Biochemist: The target is TusD, a sulfurtransferase complex subunit from Buchnera aphidicola.

Target sequence: MKYVIIVMSSPYGGEKSRSAFLFSNNLLSLGHTIDIVFFYSHGVLNANSMIYVANDDCNILHEWEKLHQNFQVPLHICINSSLKRGLINHKQSVMLEYKRSHISSCFILSGFMELFHAIQKTDRVIQF

Starting minibinder sequence: GSDKEEAKEMLKVLEKNNSPAAKALAKVVKVILDEEVPDESKLEEIAVDVYESSSGGSDKPPKHSTLIEFIKFLIRIIKQ

The two are predicted to dock like this:
Amino acid sequence: MKYVIIVMSSPYGGEKSRSAFLFSNNLLSLGHTIDIVFFYSHGVLNANSMIYVANDDCNILHEWEKLHQNFQVPLHICINSSLKRGLINHKQSVMLEYKRSHISSCFILSGFMELFHAIQKTDRVIQF
Amino acid sequence: GSDKEEAKEMLKVLEKNNSPAAKALAKVVKVILDEEVPDESKLEEIAVDVYESSSGGSDKPPKHSTLIEFIKFLIRIIKQ
């Protein structure tokens, strides 16, 4: 079956973002497909590349990056949600004269139109 | 909240787009912004309307269950 996964929860202070990752990884391992994972609201913090982590093996960002690399899952991050939370990508950092980007290159800046198009083609939508 | 204002900005962008998908999404966003939280029968009306509006485009018609989930998502992000 084809899935669209919506992640609205921060990876910090709760378990819903980790549950979204585990669910997504299990779907792909069982031979299902994911049309996109769409990060919205506090969920955009899953893409933050600027957080120091003493042990990278426990980093939720690295888990999403591995999922993308292993299964070619599109990872979409809402443009407005990321900007409101102070996260910018490389192109935005150059335009705004900031020193560094805050969003991993595995994530694509996206919006509700891309989400709606994916929902039109998918079999199931699951929200976290 | 700020998510309601984000939906209003999205509506402005969608109204400038001529695609059937953009028109259908704009219709859903308008209903959610203009009304109190829809009950189940209203959600079904919105899903049918979006389905009918998008069925004439180049994209496959969405399943009613996926439209209902998308509408629930929009309500969640607009609701305080």

Structural biologist: Every structure and effect here is a prediction, and none rests on a binding measurement.

Biochemist: The first candidate is E6V+E69K. Binder Glu6 hydrogen-bonds to target Tyr40 and pairs with Lys84, while binder Glu69 lies against target Val125 and makes a backbone hydrogen bond with Gln127. What happens?

Structural biologist: Predicted affinity is far lower. No reliable bound arrangement emerges, so the new contacts are unknown. Losing the salt bridge could contribute, but either substitution may be responsible.

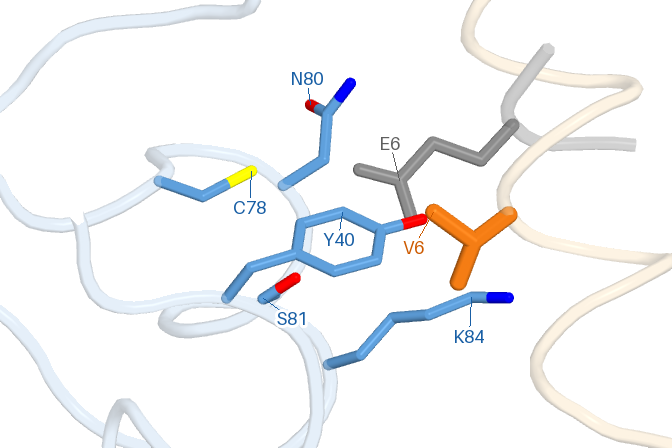
E6V near target Tyr40 and Lys84, with the old side chain gray, the new one orange and target residues blue. Only one of the repeated predictions is pictured each time, with dashes for its possible hydrogen bonds; a bond that most other predictions lack is treated as absent in the text.

Biochemist: What about E6K+F73L? Besides Glu6, this replaces binder Phe73, which sits among target Ile6, Met8, Tyr40, Phe112, Leu115 and Gln127.

Structural biologist: The modelled interface deteriorates sharply, leaving the binder's placement uncertain. Lysine might repel target Lys84, and leucine might underfill the ring's space.

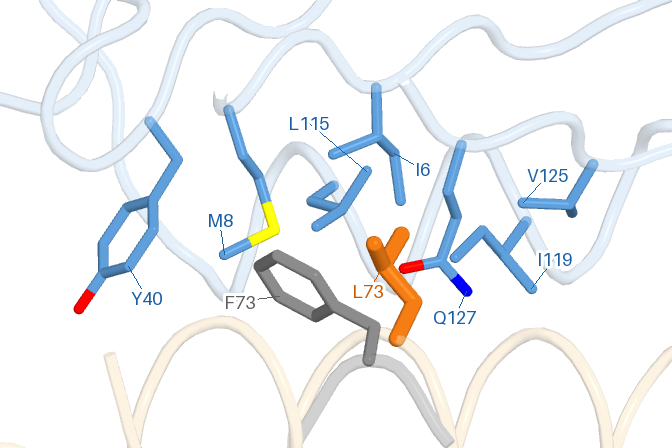
F73L overlaid on the earlier pose, near target Ile6, Met8 and Leu115.

Biochemist: And E69L alone, replacing the glutamate beside target Val125 and Gln127?

Structural biologist: It is predicted to weaken binding, with no dependable complex to inspect. Leucine could in principle keep a backbone hydrogen bond, so the old contacts offer no clear explanation.

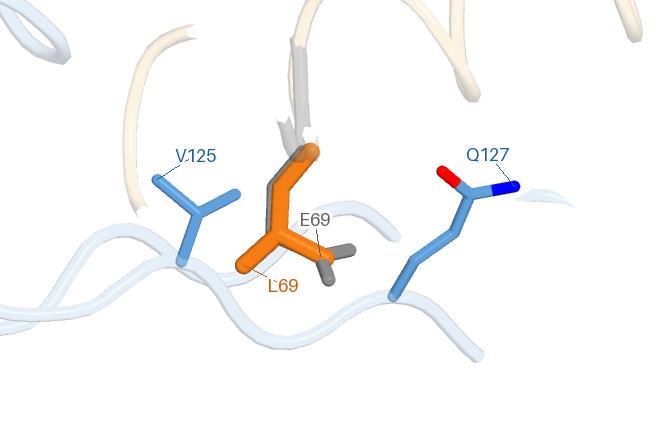
E69L beside target Val125 and Gln127.

Biochemist: F73Y adds a hydroxyl to the binder ring lying against target Ile6, Met8 and Leu115. How does it fare?

Structural biologist: Predicted affinity is much lower, and the binder cannot be placed with confidence. This largely nonpolar pocket probably lacks room or a suitable partner for the hydroxyl.

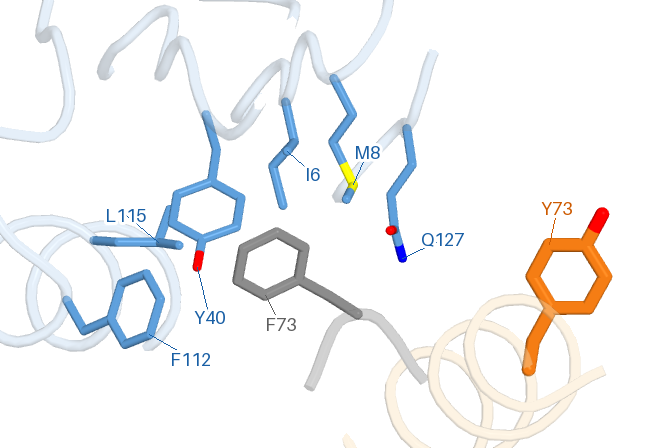
F73Y overlaid on the earlier pose, among target Met8, Tyr40 and Phe112.

Biochemist: Next is D3L+S54Q. Binder Asp3, in the first helix, has no persistent contact, and Ser54, in the third, grazes target Gln120.

Structural biologist: The modelled interface deteriorates. The bound geometry is unresolved, and such sparse original contacts do not explain why.

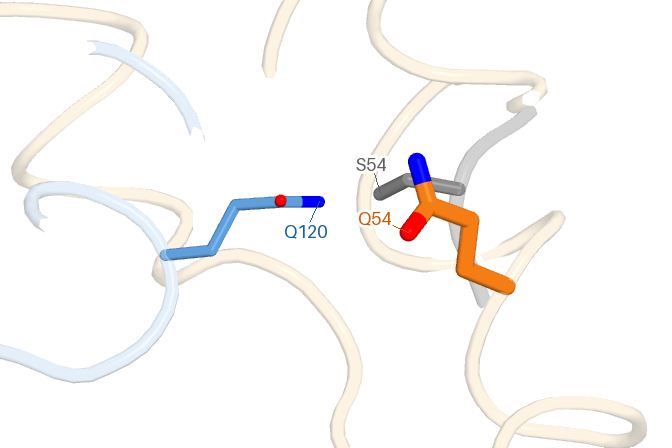
S54Q overlaid on the earlier pose, near target Gln120.

Biochemist: What of A7V+N17E? Neither binder Ala7, in the first helix, nor Asn17, in the following loop, consistently touches the target.

Structural biologist: Predicted affinity is higher, so this becomes the template for further substitutions. Binder Val7 meets target Phe112, and Glu17 brushes target Met113 and His117. Binder Ser2 and Asp3 gain hydrogen bonds to target Lys84 and Tyr40, respectively, while binder Ala21, Ala22 and Val50 lose contacts. The first helix may sit more snugly, though neither substitution can be credited alone.

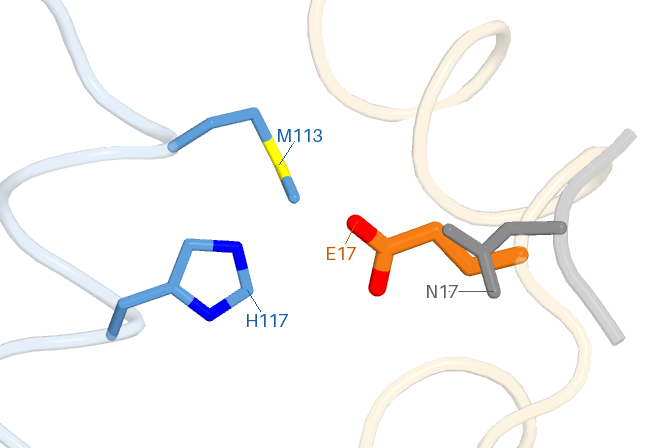
N17E near target Met113 and His117, with the old binder overlaid on the new pose.

Biochemist: Then comes D3M+K72S. Binder Asp3 now rests on and hydrogen-bonds to target Tyr40, while Lys72, in the binder's fourth helix, skims target Gln127.

Structural biologist: The pair is predicted to weaken binding greatly, and yields no trustworthy placement. Methionine cannot reproduce aspartate's hydrogen bond, a plausible cause, although K72S may also matter.

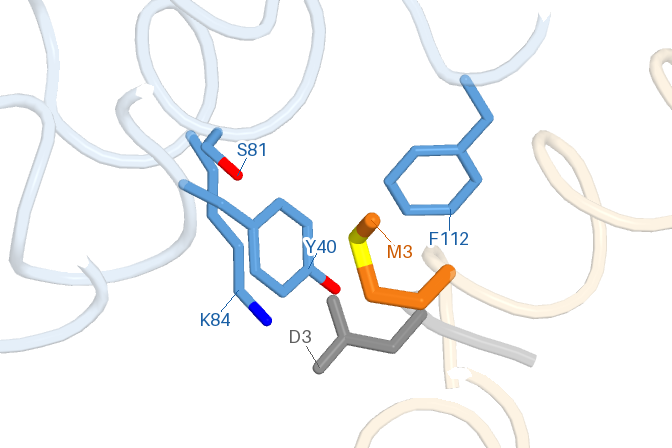
D3M near target Tyr40 and Lys84.

Biochemist: How about F70W+F73I? Binder Phe70 contacts target Leu115, Phe116 and Ile119, and binder Phe73 fills the neighbouring pocket.

Structural biologist: The modelled interface deteriorates severely, and no convincing complex forms. Tryptophan may crowd its site, while branched isoleucine may be a poor replacement for a flat ring.

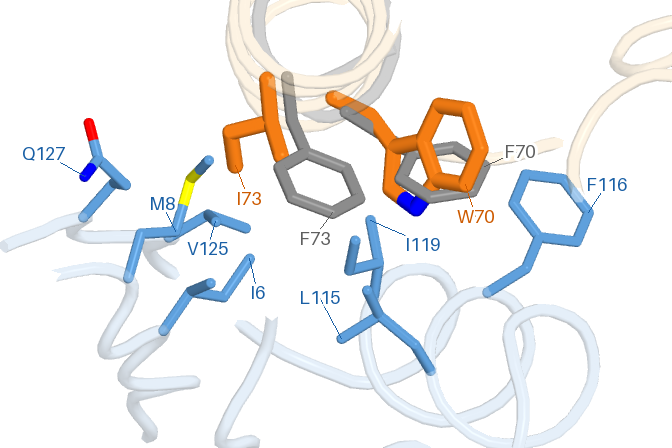
F70W+F73I among target Ile6, Met8, Leu115, Phe116 and Ile119.

Biochemist: And E6L+E17W? In the template, Glu6 hydrogen-bonds to target Tyr40 and touches Asn80 and Phe112. Binder Glu17 just reaches target Met113 and His117.

Structural biologist: Predicted affinity is lower. Binder Leu6 contacts the same residues without the hydrogen bond, Trp17 covers target Met113, Phe116 and His117, and binder Leu74 leaves target Phe112. The added nonpolar surface apparently fails to repay those losses.

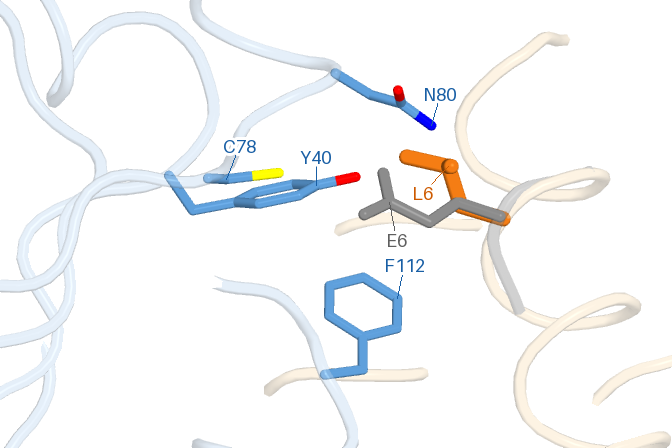
E6L near target Tyr40, Asn80 and Phe112.

Biochemist: What does V13Q+L67M do? Binder Val13, in the first helix, rests on target Met113, and Leu67, in the fourth, grazes target Ile119.

Structural biologist: The modelled interface improves, making this the template. Binder Gln13 stays against target Met113, while Met67 reaches target Phe116. Binder Glu6 switches its hydrogen bond from target Tyr40 to Asn80, and binder Ser2 and Thr66 settle against target Lys84 and Asp123. Flexible methionine may suit the aromatic surface, but its contribution is not isolated.

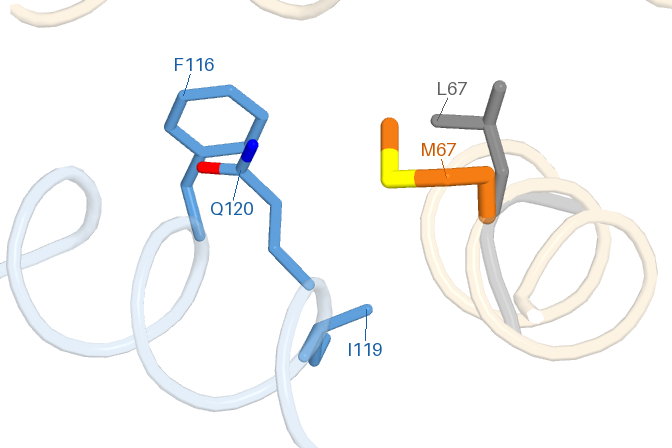
L67M near target Phe116, Ile119 and Gln120.

Biochemist: Now F70I by itself, replacing the ring against target Leu115, Phe116 and Ile119?

Structural biologist: Predicted affinity is far lower. Of those partners, binder Ile70 keeps only Ile119, and binder Met67 loses target Phe116 too. Despite new contacts from binder Met10 and Ala21, the ring seems necessary to span this hydrophobic patch.

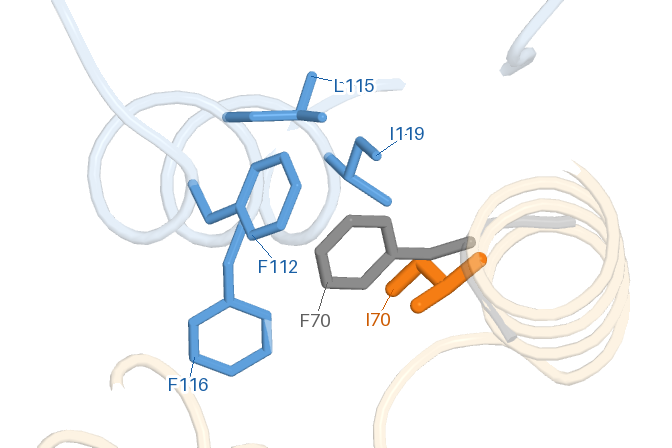
F70I facing target Leu115, Phe116 and Ile119.

Biochemist: Consider A22L+K63R. Binder Ala22, in the second helix, now touches target Phe116, and binder Lys63 forms a salt bridge with target Asp123.

Structural biologist: This is predicted to weaken binding substantially. Binder Leu22 contacts target Met113 and Phe116, and binder Arg63 keeps the salt bridge. However, binder Leu14 loses target Phe116, and Glu17 loses a hydrogen bond the template makes to target His117. The larger leucine may displace its neighbours, though arginine could share the blame.

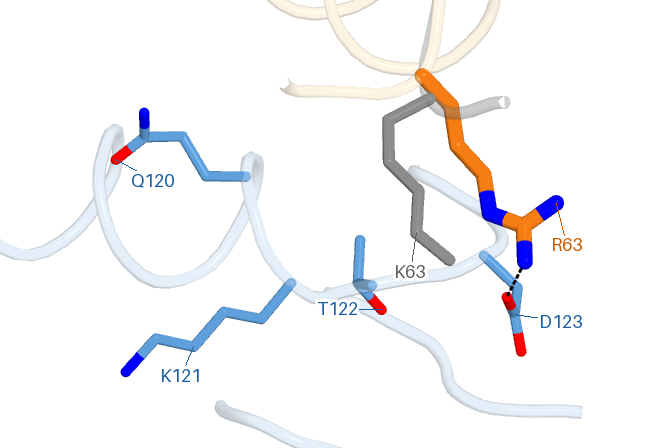
K63R near target Thr122 and Asp123.

Biochemist: What about T66W? Binder Thr66 hydrogen-bonds to the backbone of target Ile119 and lies along Thr122 through Val125.

Structural biologist: The modelled interface deteriorates. Binder Trp66 instead meets target Phe116, Ile119 and Gln120, while binder Met67 and Leu74 lose their aromatic partners. Its bulk probably disturbs the surrounding fit.

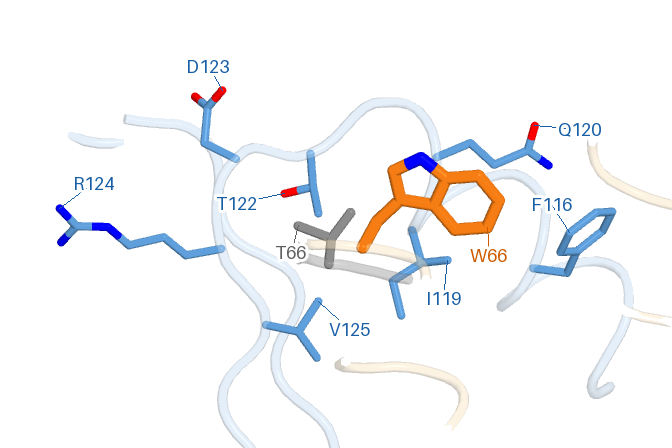
T66W near target Phe116, Ile119, Gln120 and Thr122.

Biochemist: And M10F, where the binder's first helix presents methionine to target Phe112 and Met113?

Structural biologist: It is predicted to strengthen binding and joins the template. Binder Phe10 retains both partners and adds target Phe116. A broad, rigid ring likely covers this hydrophobic helix face more fully.

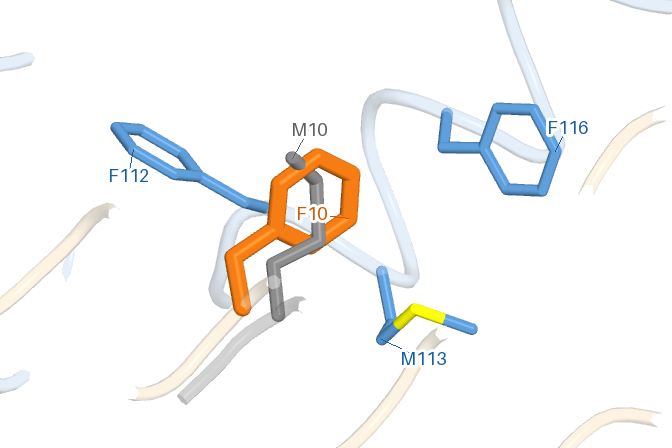
M10F beside target Phe112, Met113 and Phe116.

Biochemist: I77V shortens a fourth-helix side chain touching target Met8, Tyr40 and Phe112. What follows?

Structural biologist: Predicted affinity is essentially unchanged, and the template keeps isoleucine. Binder Val77 loses target Met8, and binder Ser2 and Asp3 lose some packing. Retaining target Tyr40 and Phe112 appears sufficient here.

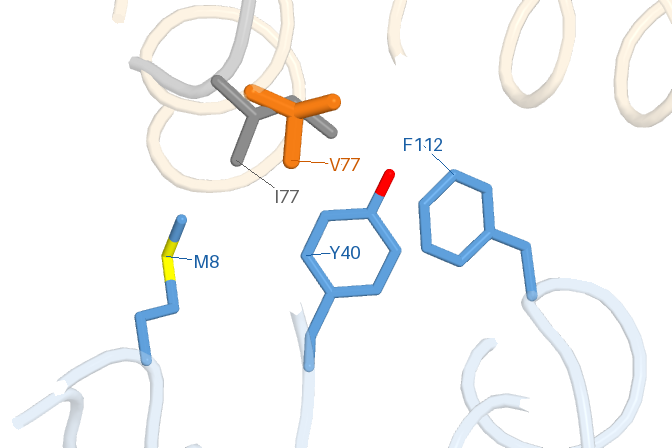
I77V near target Met8, Tyr40 and Phe112.

Biochemist: How does M67D+R76Q compare? Binder Met67 touches target Phe116, while binder Arg76 rests on target Met8, near the target's similarly charged Lys16.

Structural biologist: Predicted affinity is lower. Binder Asp67 and Gln76 hydrogen-bond to target Gln120 and Gln127, respectively, but the old packing goes, as do the backbone-involving hydrogen bonds of binder Thr66 and Glu69. These losses may outweigh any relief of charge repulsion.

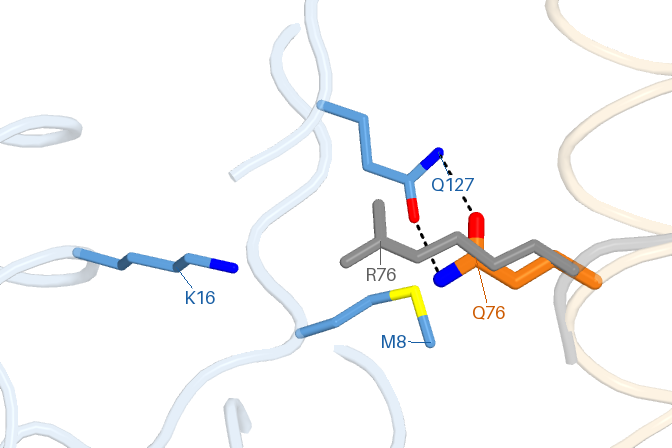
R76Q near target Met8, Lys16 and Gln127.

Biochemist: And T66P, replacing the threonine that bonds to target Ile119 and lies along Thr122 through Val125?

Structural biologist: The modelled interface is about as good, so the template stands. Binder Pro66 keeps target Thr122 and Asp123 without the hydrogen bond. Binder Met67 gains target Ile119, and Phe73 loses target Leu115. Taken with tryptophan, this suggests that compactness matters more than that bond.

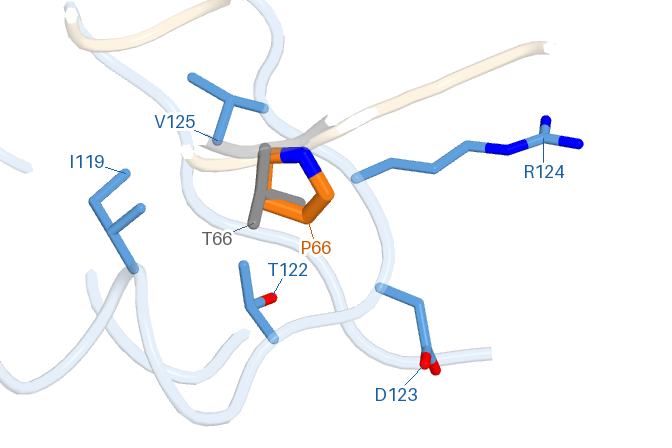
T66P near target Ile119, Thr122 and Asp123.

Biochemist: Which design is best overall?

Structural biologist: The one carrying A7V+M10F+V13Q+N17E+L67M. Its interface is confidently modelled, and predicted affinity is far higher than at the start.

Final sequence: GSDKEEVKEFLKQLEKENSPAAKALAKVVKVILDEEVPDESKLEEIAVDVYESSSGGSDKPPKHSTMIEFIKFLIRIIKQ

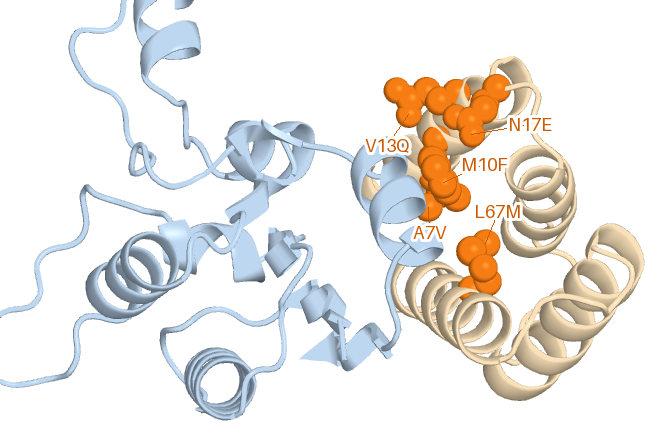
The final complex, with the target pale blue, the binder pale orange and substituted side chains as orange spheres.

Biochemist: So what does this target want from a binder?

Structural biologist: The predictions favor well-fitted hydrophobic cover over target Phe112, Met113, Leu115, Phe116 and Ile119, extending to Ile6, Met8 and Tyr40. Phenylalanines at binder positions 10, 70 and 73 carry that core. Binder position 66 suits a compact residue, and 77 accepts isoleucine or valine. Binder Val7 with Glu17, and Gln13 with Met67, are supported only as pairs.

Around the core, the predictions favor keeping binder Glu69 and, less certainly, Asp3 and Glu6 as polar partners for target Tyr40 and Asn80. They disfavor smaller aliphatic residues at binder positions 70 and 73, a hydroxyl on the ring at 73, and bulk at 66. Paired substitutions also caution against enlarging binder Ala22 or putting a negative charge at 67.